# Fitting a minibinder to Stenotrophomonas lysozyme

The starting design is a helical minibinder of 75 residues that rests a loop and several helices against lysozyme from Stenotrophomonas. All structures and effects on binding described here are predicted by computation, and none has been measured.

Target sequence: MAQITPQQAGGVNVVAFLDMLAWSEGTDNGKQSTKDRGYDVIVGGQLFNGYRDHPRVLVDLPKLKIQSTGAGRYQLLRRYYDAYKKTLGLKDFSPLSQDLIALQQIRERRALPLIQAGKIPEAIKAVRNIWASLPGAGYGQHEHKLADLLAVYRKAGGTVAP

Starting binder sequence: DEEDEAAWNSLSADARRRLLEFLGDDYNADPEEIGRLVRIVRDKNAPADLKSELRHVFRKAFGYDGAARILREIR

Here is the predicted structure of the unmutated complex.
Amino acid sequence: MAQITPQQAGGVNVVAFLDMLAWSEGTDNGKQSTKDRGYDVIVGGQLFNGYRDHPRVLVDLPKLKIQSTGAGRYQLLRRYYDAYKKTLGLKDFSPLSQDLIALQQIRERRALPLIQAGKIPEAIKAVRNIWASLPGAGYGQHEHKLADLLAVYRKAGGTVAP
Amino acid sequence: DEEDEAAWNSLSADARRRLLEFLGDDYNADPEEIGRLVRIVRDKNAPADLKSELRHVFRKAFGYDGAARILREIR
Repeated sequence: MAQITPQQAGGVNVVAFLDMLAWSEGTDNGKQSTKDRGYDVIVGGQLFNGYRDHPRVLVDLPKLKIQSTGAGRYQLLRRYYDAYKKTLGLKDFSPLSQDLIALQQIRERRALPLIQAGKIPEAIKAVRNIWASLPGAGYGQHEHKLADLLAVYRKAGGTVAP
Repeated sequence: DEEDEAAWNSLSADARRRLLEFLGDDYNADPEEIGRLVRIVRDKNAPADLKSELRHVFRKAFGYDGAARILREIR
């Protein structure tokens, strides 16, 4: 479960949506090893210690022969952490800081009102360019099915509008 | 690699700047490595799983619409 409270996030649906995102990114899915609900996971599944800063670890993507810096519960890239840290005035990469960045990204895509209203398929479509594990990519990549994401969201306490 | 460098140099100045801005920090990619990615985009025989992973990287770096646009420009 995300560390941001429903009051801080703008409702129970928003917290459940964050939990759905973590499941979709594979950091908090009952299968990934973690000491802290996915907040300490780097791309590739290894863990990092301490939340003073983004870990900035370069992990090889062997097929493309480049590296990735994805880290934390929502797999934030190093460059985006540096930008959001400045914009939001954050001092660390704590679980709350990670949640606040994801929330800000949701707000920027105008998905926050959709989530609060339980319009979850619409919210997923609005944010899928941030989290490519979400359905609708259409490039032959294996994506999670919408039905599975909705089930996870509901299990996390979220309400889907009729 | 000379072919990677040639692919990089074949891009417009604007495409080179955007690719380096969005892939340089996030994926620690230098001009030659980006050139190799460009060659993968242009190779109709590249394995489907390789192209899928490349599209994932571009979508994460540029967004859905931005990735479609830059991939079209590279081609």

The binder's loop, from Asp25 to Asn28, lies along the target strand containing Ile66 and Gln67 and reaches target Arg78 and Arg79. Binder helices 3 and 4 gather around target Lys63 and Leu64. Helix 4 continues past target Ala132, and Tyr64 in binder helix 5 rests on target Asn129 and Ala137. Every substitution is made in the binder.

## Around target Lys63 and Leu64

Trial 1. What happens when R36D in helix 3 is combined with Y64F in helix 5?

Result: The pair is predicted to destabilize the complex greatly, and the starting design remains the running best. Binder Arg36 had packed against target Lys65 and hydrogen-bonded to the backbone there and at Leu64. Aspartate cannot donate such bonds, while phenylalanine lacks the hydroxyl of binder Tyr64. The variant cannot be placed reliably, so the cause is uncertain.

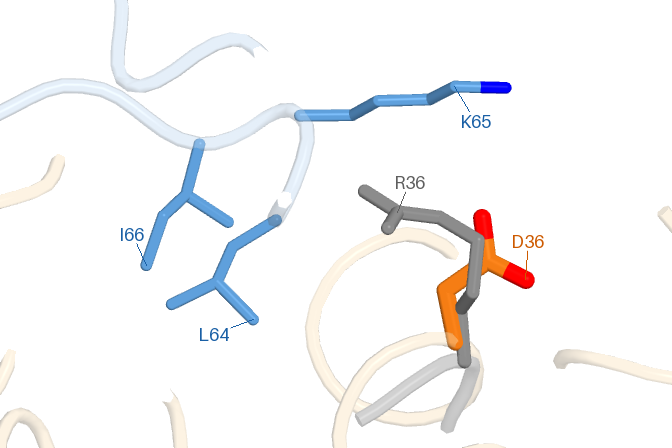
R36D is overlaid on the earlier pose beside target Leu64, Lys65 and Ile66, with the old side chain gray, the new one orange and target residues blue. Only one of the repeated predictions is pictured each time, with dashes for its possible hydrogen bonds; only those that persist from model to model count as bonds in the text.

Trial 2. How do L50Q and R55H, both in helix 4, affect the complex?

Result: They are predicted to stabilize it, and both are carried forward. Binder Leu50 had leaned on target Lys63 and Leu64, whereas glutamine hydrogen-bonds to the Lys63 backbone. Binder His55 keeps the arginine's contact with target Tyr139. An amide plausibly suits the accessible backbone of this target loop, though neither substitution is tested alone.

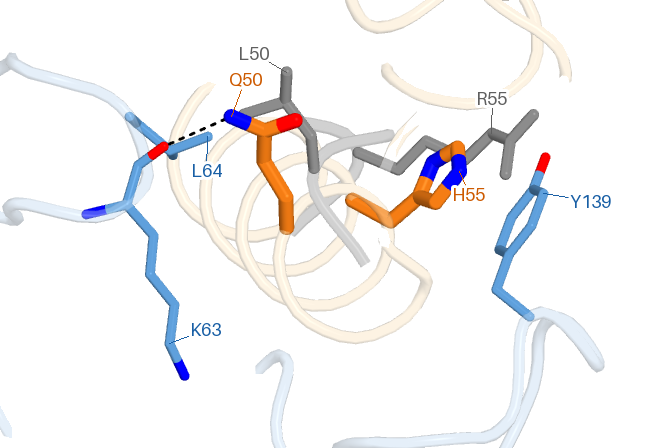
L50Q and R55H are shown with target Lys63, Leu64 and Tyr139.

Trial 3. What follows from E33I in helix 3 together with L54G in helix 4?

Result: A less stable complex is predicted, so neither is kept. Binder Ile33 gains packing against target Ile66, but Gly54 gives up most of the leucine's contact with target Leu64. Binder Tyr27 also loses its hold on target Leu61, Ile66 and the Gln67 backbone. Glycine may loosen the helix and disturb the neighboring packing.

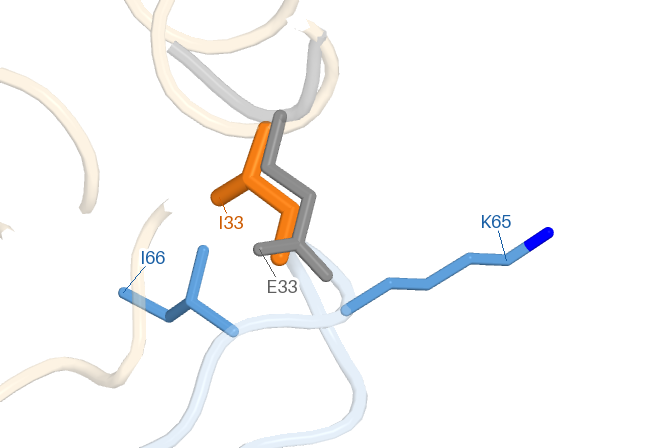
E33I is shown beside target Lys65 and Ile66.

## The binder's loop and the surrounding helices

Trial 4. How does the design fare with Y27H in the loop and E53T in helix 4?

Result: Strong destabilization is predicted, and the running best stands. Binder Tyr27 had nestled among target Leu61, Ile66 and Leu77, while binder Glu53 lay against target Lys63 and Leu64. No dependable binding arrangement emerges. Histidine may be too polar for that hydrophobic patch, and threonine is shorter than glutamate and less suited to a helix.

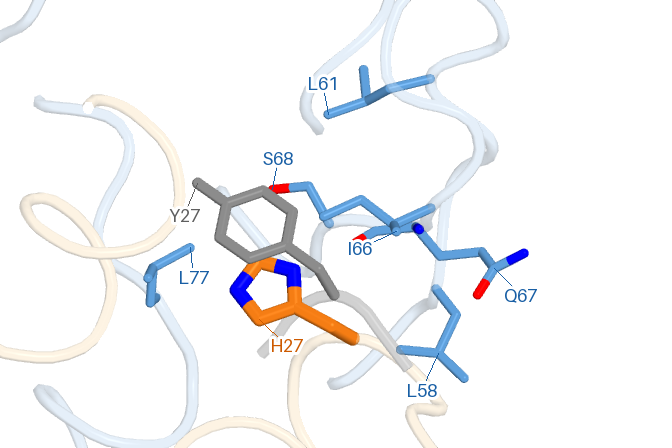
Y27H is shown among target Leu61, Ile66, Gln67 and Leu77.

Trial 5. What do N28T in the loop and E53D and L54P in helix 4 do together?

Result: They are predicted to destabilize the complex severely and are dropped. Binder Asn28 had hydrogen-bonded to target Gln67, and binder Glu53 and Leu54 both touched target Leu64. The new contacts cannot be established. Proline within a helix is a natural suspect because it interrupts backbone hydrogen bonding, but the other changes may contribute.

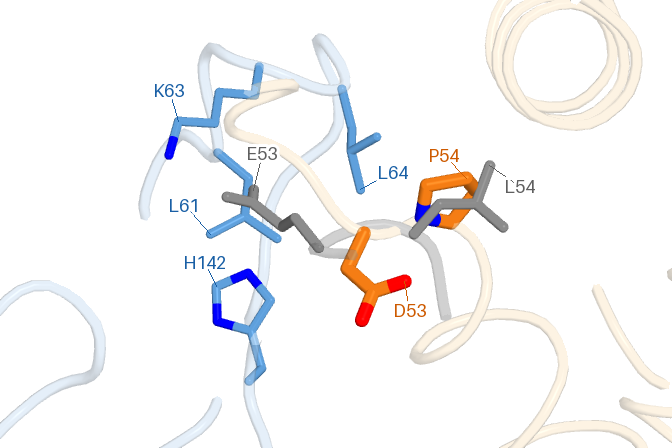
E53D and L54P are overlaid on the earlier pose near target Leu61, Lys63, Leu64 and His142.

Trial 6. What is the effect of F22E in helix 2, S52E in helix 4 and Y64G in helix 5?

Result: The set is predicted to destabilize the complex and is not kept. Binder Glu22 gains a salt bridge to target Arg79, while binder residue 52 stays peripheral. Binder Gly64 retains a backbone hydrogen bond to target Asn129 but sheds the tyrosine's packing there and on Arg128, Gly136 and Ala137. The binder shifts, and its Asp26 loses a backbone bond to target Thr69. These losses may outweigh the gains.

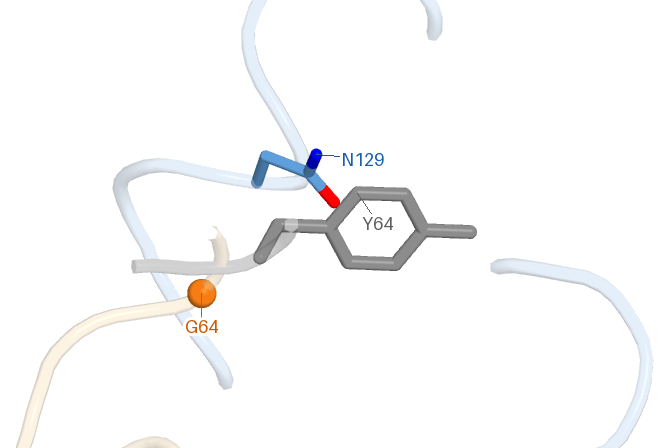
Y64G is shown near target Asn129, with the old binder overlaid on the new pose.

Trial 7. How does the complex respond to Y27F in the loop and R36N in helix 3?

Result: The prediction is stabilization, making this the running best. Binder Phe27 no longer reaches target Leu61 but keeps the packing on Ile66 and Leu77 and the backbone bond to Gln67, so the hydroxyl appears dispensable. Binder Asn36 hydrogen-bonds to the backbone of target Leu64, replacing arginine's contacts with target Lys65. Either substitution could supply the benefit.

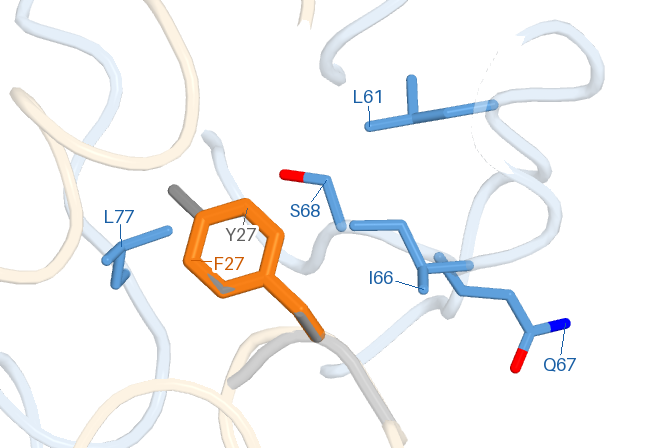
Y27F is shown with target Leu61, Ile66, Gln67 and Leu77.

## Along binder helices 3 and 4

Trial 8. What does E33A in helix 3 do on its own?

Result: It is predicted to stabilize the complex and is carried forward. Both glutamate and alanine only graze target Lys65 and Ile66, so local contacts do not explain the gain. Elsewhere, binder Asp26 adds a hydrogen bond to target Thr69. Alanine's preference for helices might help indirectly.

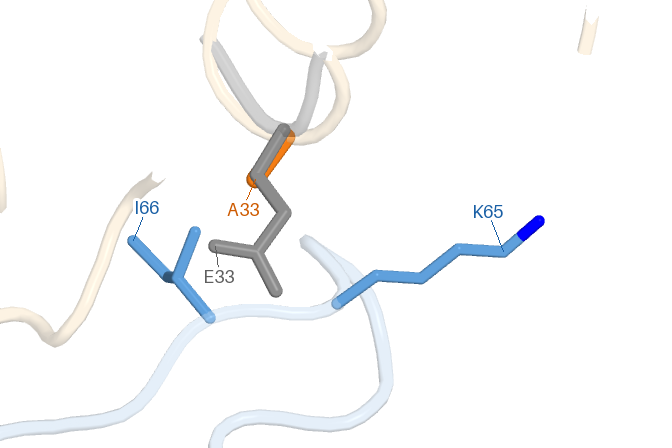
E33A is shown near target Lys65 and Ile66.

Trial 9. What comes of pairing L54V with H56G in helix 4?

Result: The complex is predicted to be much less stable, and both are discarded. Binder Val54 still touches target Leu64, but Gly56 largely vacates the histidine's place against target Ala132 and His142. The binder's loop also loses hydrogen bonds to target Thr69 and Arg78. Both new residues favor helices less than those they replace, which may spread the disturbance.

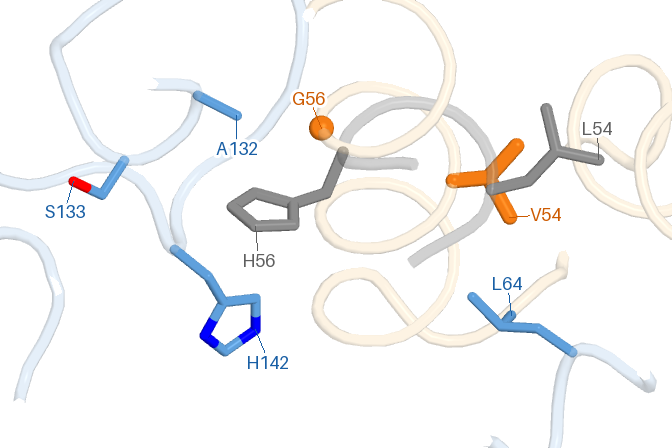
H56G and L54V are shown with target Leu64, Ala132, Ser133 and His142.

Trial 10. How does L54Y alone compare with the running best?

Result: It is predicted to destabilize the complex, so leucine stays. Tyrosine still meets target Leu64, but binder Asn36 loses its backbone bond to that residue, and binder Leu37 parts from target Leu64 and Ile66. The larger ring probably crowds helix 3 away from the target.

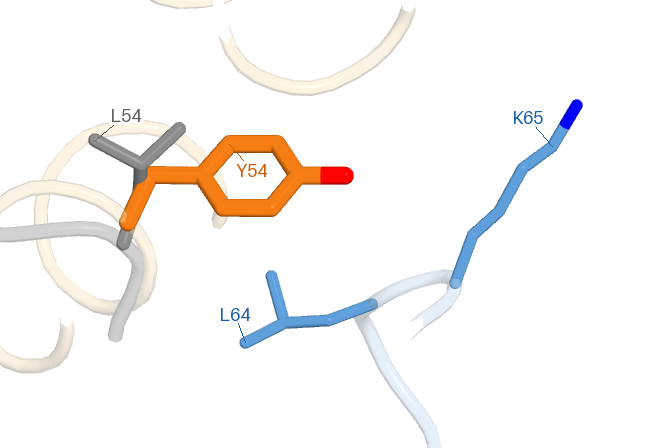
L54Y is shown beside target Leu64 and Lys65.

Trial 11. What happens with D49I and H56V in helix 4?

Result: Destabilization is predicted, leaving the running best unchanged. Binder Ile49 touches target Lys63 but cannot reproduce aspartate's salt bridge. Binder Val56 keeps contact with target His142 while losing Ala132, and binder Lys60 lets go of the target's Gln75 backbone and Leu77. The added hydrophobicity seems poor compensation for these contacts.

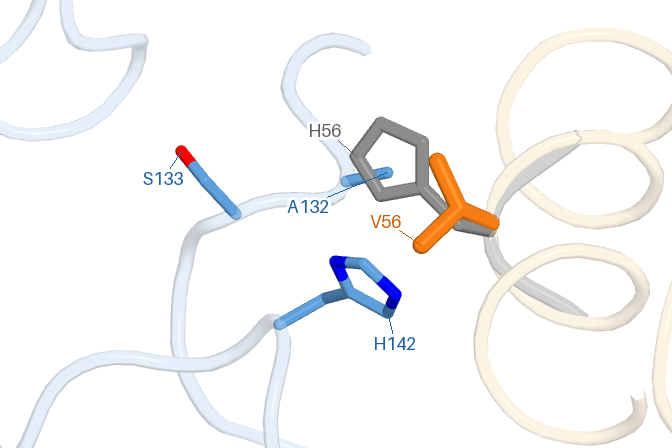
H56V is shown with target Ala132, Ser133 and His142.

## The target's Gln67 strand and Asn129 patch

Trial 12. What do F27V in the loop and L37R in helix 3 bring?

Result: They are predicted to destabilize the complex sharply, and neither is retained. Binder Phe27 had covered target Ile66 and Leu77, and binder Leu37 had met target Leu64 and Ile66. The variant finds no trustworthy placement. Valine may underfill the ring's space, while arginine would put a charge against hydrophobic side chains.

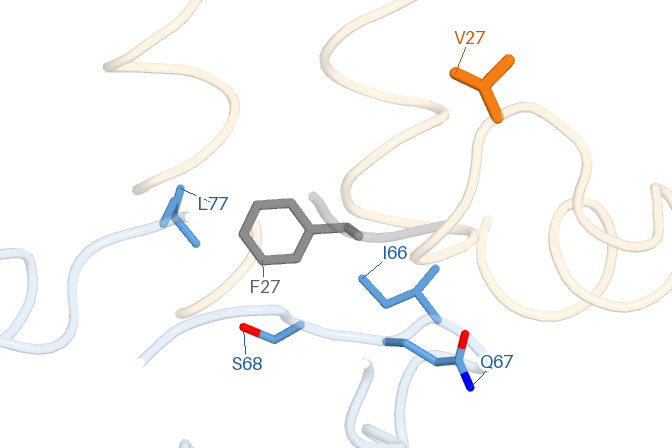
F27V is overlaid on the earlier pose beside target Ile66, Gln67, Ser68 and Leu77.

Trial 13. How do N28H in the loop and Y64W in helix 5 fare?

Result: This pair is predicted to destabilize the complex and is set aside. Binder His28 still lies against target Leu58 and Gln67 but lacks asparagine's hydrogen bond to the latter. Binder Trp64 keeps most of the tyrosine's contacts, exchanging target Ala137 for Glu143. The missing bond is a plausible cost, although tryptophan's bulk could also matter.

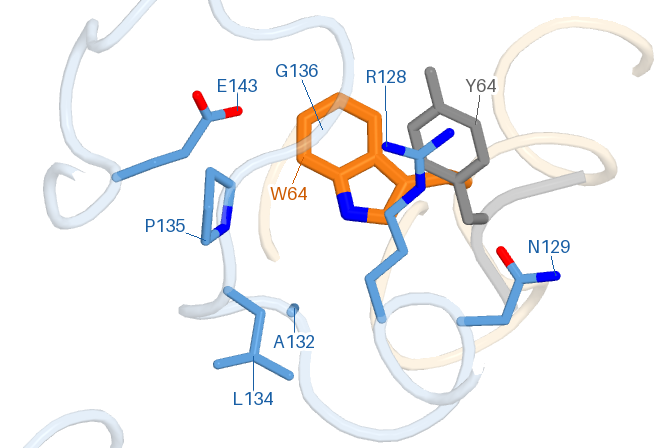
Y64W is shown with target Arg128, Asn129, Gly136 and Glu143.

Trial 14. What is the outcome of F22D in helix 2 with Y64Q in helix 5?

Result: Predicted stability is essentially unchanged, and the running best stays. Binder Asp22 forms a salt bridge with target Arg79, which phenylalanine only brushed. Binder Gln64 loses packing on target Gly136 and Ala137 but remains against Arg128 and Asn129, adding a hydrogen bond to the Arg128 backbone. Gains and losses may cancel.

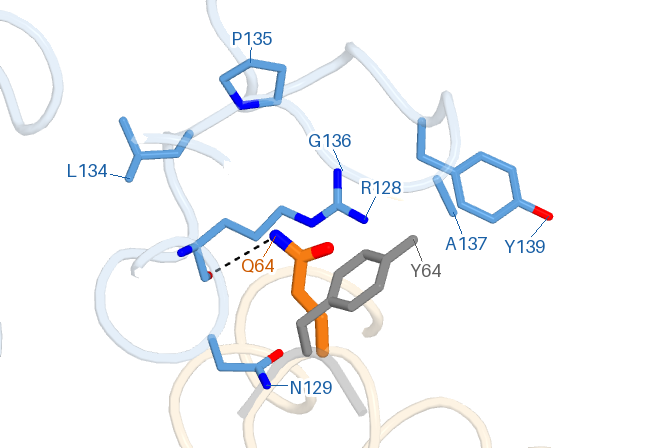
Y64Q is shown with target Arg128, Asn129, Gly136 and Ala137.

## Around target Glu25, Arg78 and Arg79

Trial 15. What follows from D25P in the loop and K60E in helix 4?

Result: The substitutions are predicted to destabilize the complex and are not adopted. Binder Pro25 keeps the backbone bond to target Arg78 but forfeits the salt bridge. Binder Lys60 had paired with target Glu25 and bonded to the target's Gln75 backbone. Glutamate loses both interactions and sets negative charges close together, probably causing repulsion.

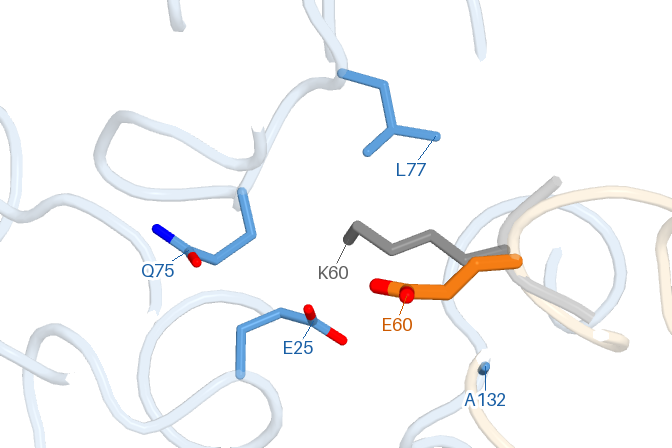
K60E is shown with target Glu25, Gln75, Leu77 and Ala132.

Trial 16. How does E21Q in helix 2 combine with D25T and F27Y in the loop?

Result: Together they are predicted to destabilize the complex, so the running best holds. Binder Gln21 and Thr25 lack their predecessors' salt bridges to target Arg79 and Arg78, respectively. Binder Tyr27 regains target Leu61, but binder Asp26 loses a hydrogen bond to target Thr69. Removing negative charge beside the arginines is a likely contributor.

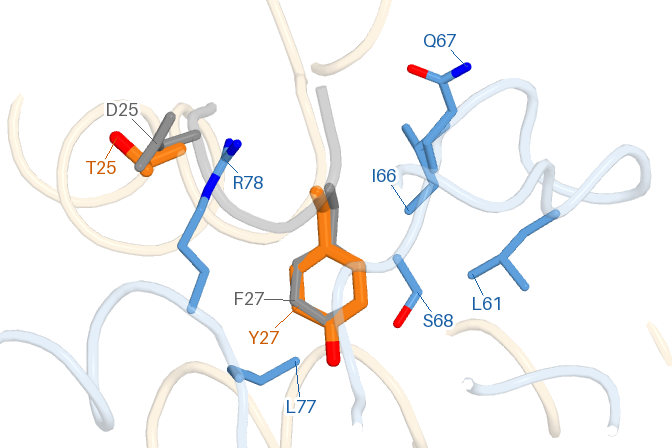
F27Y and D25T are shown with target Leu61, Ile66, Leu77 and Arg78.

Trial 17. What happens with F22M in helix 2, D30T in the loop and H56Y in helix 4?

Result: The combination is predicted to stabilize the complex and becomes the running best. Binder Tyr56 keeps the histidine's contact with target Ala132, leaves His142, and reaches target Ser133 and Glu25, hydrogen-bonding to the latter. The backbone of binder Met22 bonds to target Arg79, while binder residue 30 has no lasting contact before or after. A hydroxyl meeting a carboxylate is an appealing explanation, but its contribution is not isolated.

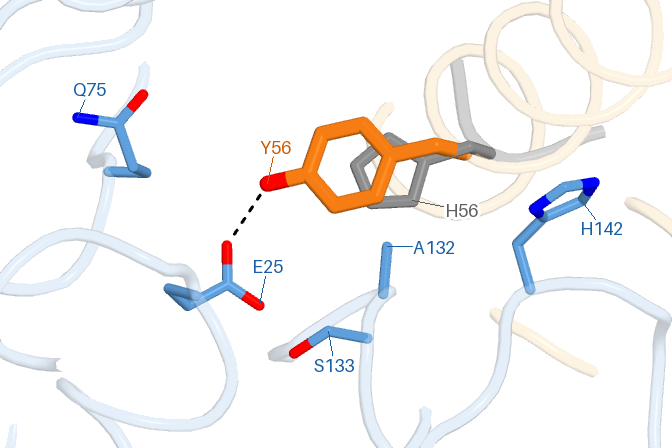
H56Y is shown with target Glu25, Ala132, Ser133 and His142.

Trial 18. What is the effect of D26W in the loop with E53Y and K60F in helix 4?

Result: A large destabilization is predicted, and none is kept. Binder Asp26 had hydrogen-bonded to target Thr69 and the backbone of Arg78 and Arg79, and formed a salt bridge with Arg79. Binder Glu53 had lain against target Lys63 and Leu64, and binder Lys60 had paired with target Glu25. No credible arrangement is found, perhaps because the bulky rings crowd the interface and remove complementary charges.

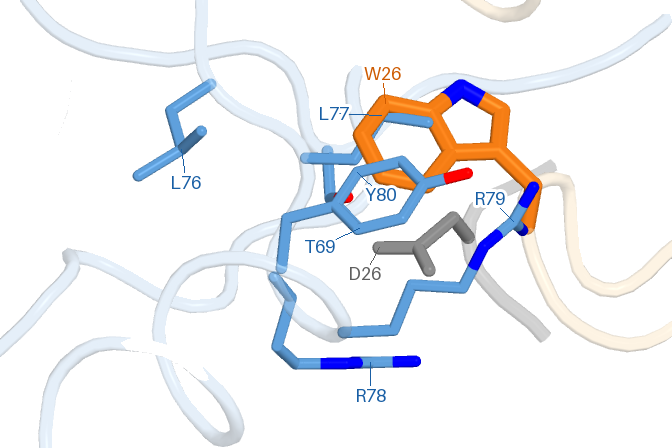
D26W is overlaid on the earlier pose near target Thr69, Leu77, Arg78 and Arg79.

## The whole interface

The overall best design comes from trial 17. It carries F22M, Y27F, D30T, E33A, R36N, L50Q, R55H and H56Y, and is predicted to form a far more stable complex than the starting design, with a confidently modelled interface.

Final binder sequence: DEEDEAAWNSLSADARRRLLEMLGDDFNATPEAIGNLVRIVRDKNAPADQKSELHYVFRKAFGYDGAARILREIR

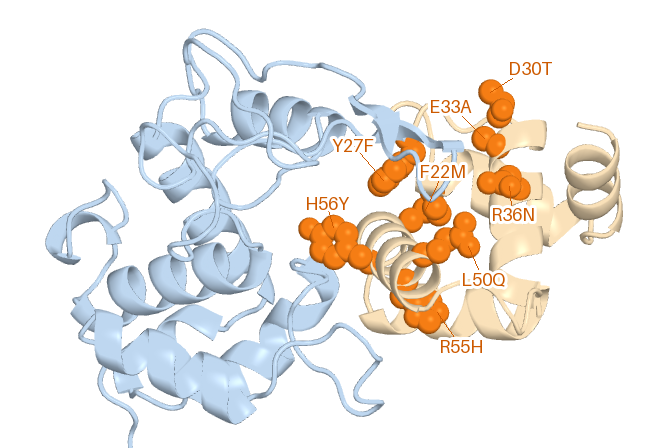
The final complex shows the target in pale blue and the binder in pale orange, with side chains that differ from the start as orange spheres.

In the binder's loop, the predictions favor Asp25 and Asp26 facing target Arg78 and Arg79, Phe27 covering target Ile66 and Leu77, and the amide of Asn28 meeting target Gln67. Around target Leu64, they favor aliphatic binder residues such as Leu37, Leu54 and Val57. The binder borders these with Asn36 and Gln50, which bond to the target backbone, and with acidic Asp49 and Glu53 beside target Lys63. Alanine is preferred to glutamate at binder position 33.

Near target Glu25, the favored binder offers a hydrogen-bonding ring at Tyr56 and a positive charge at Lys60. Binder position 64 appears to need a side chain that lies against target Arg128 and Asn129, though not necessarily an aromatic one.

Because most substitutions come in groups, these preferences are largely inferences. The predictions argue against glycine or proline in helix 4, a bulky ring at binder position 54, smaller or charged side chains on the target's hydrophobic patch, and removing the charges that complement target Glu25, Lys63, Arg78 and Arg79.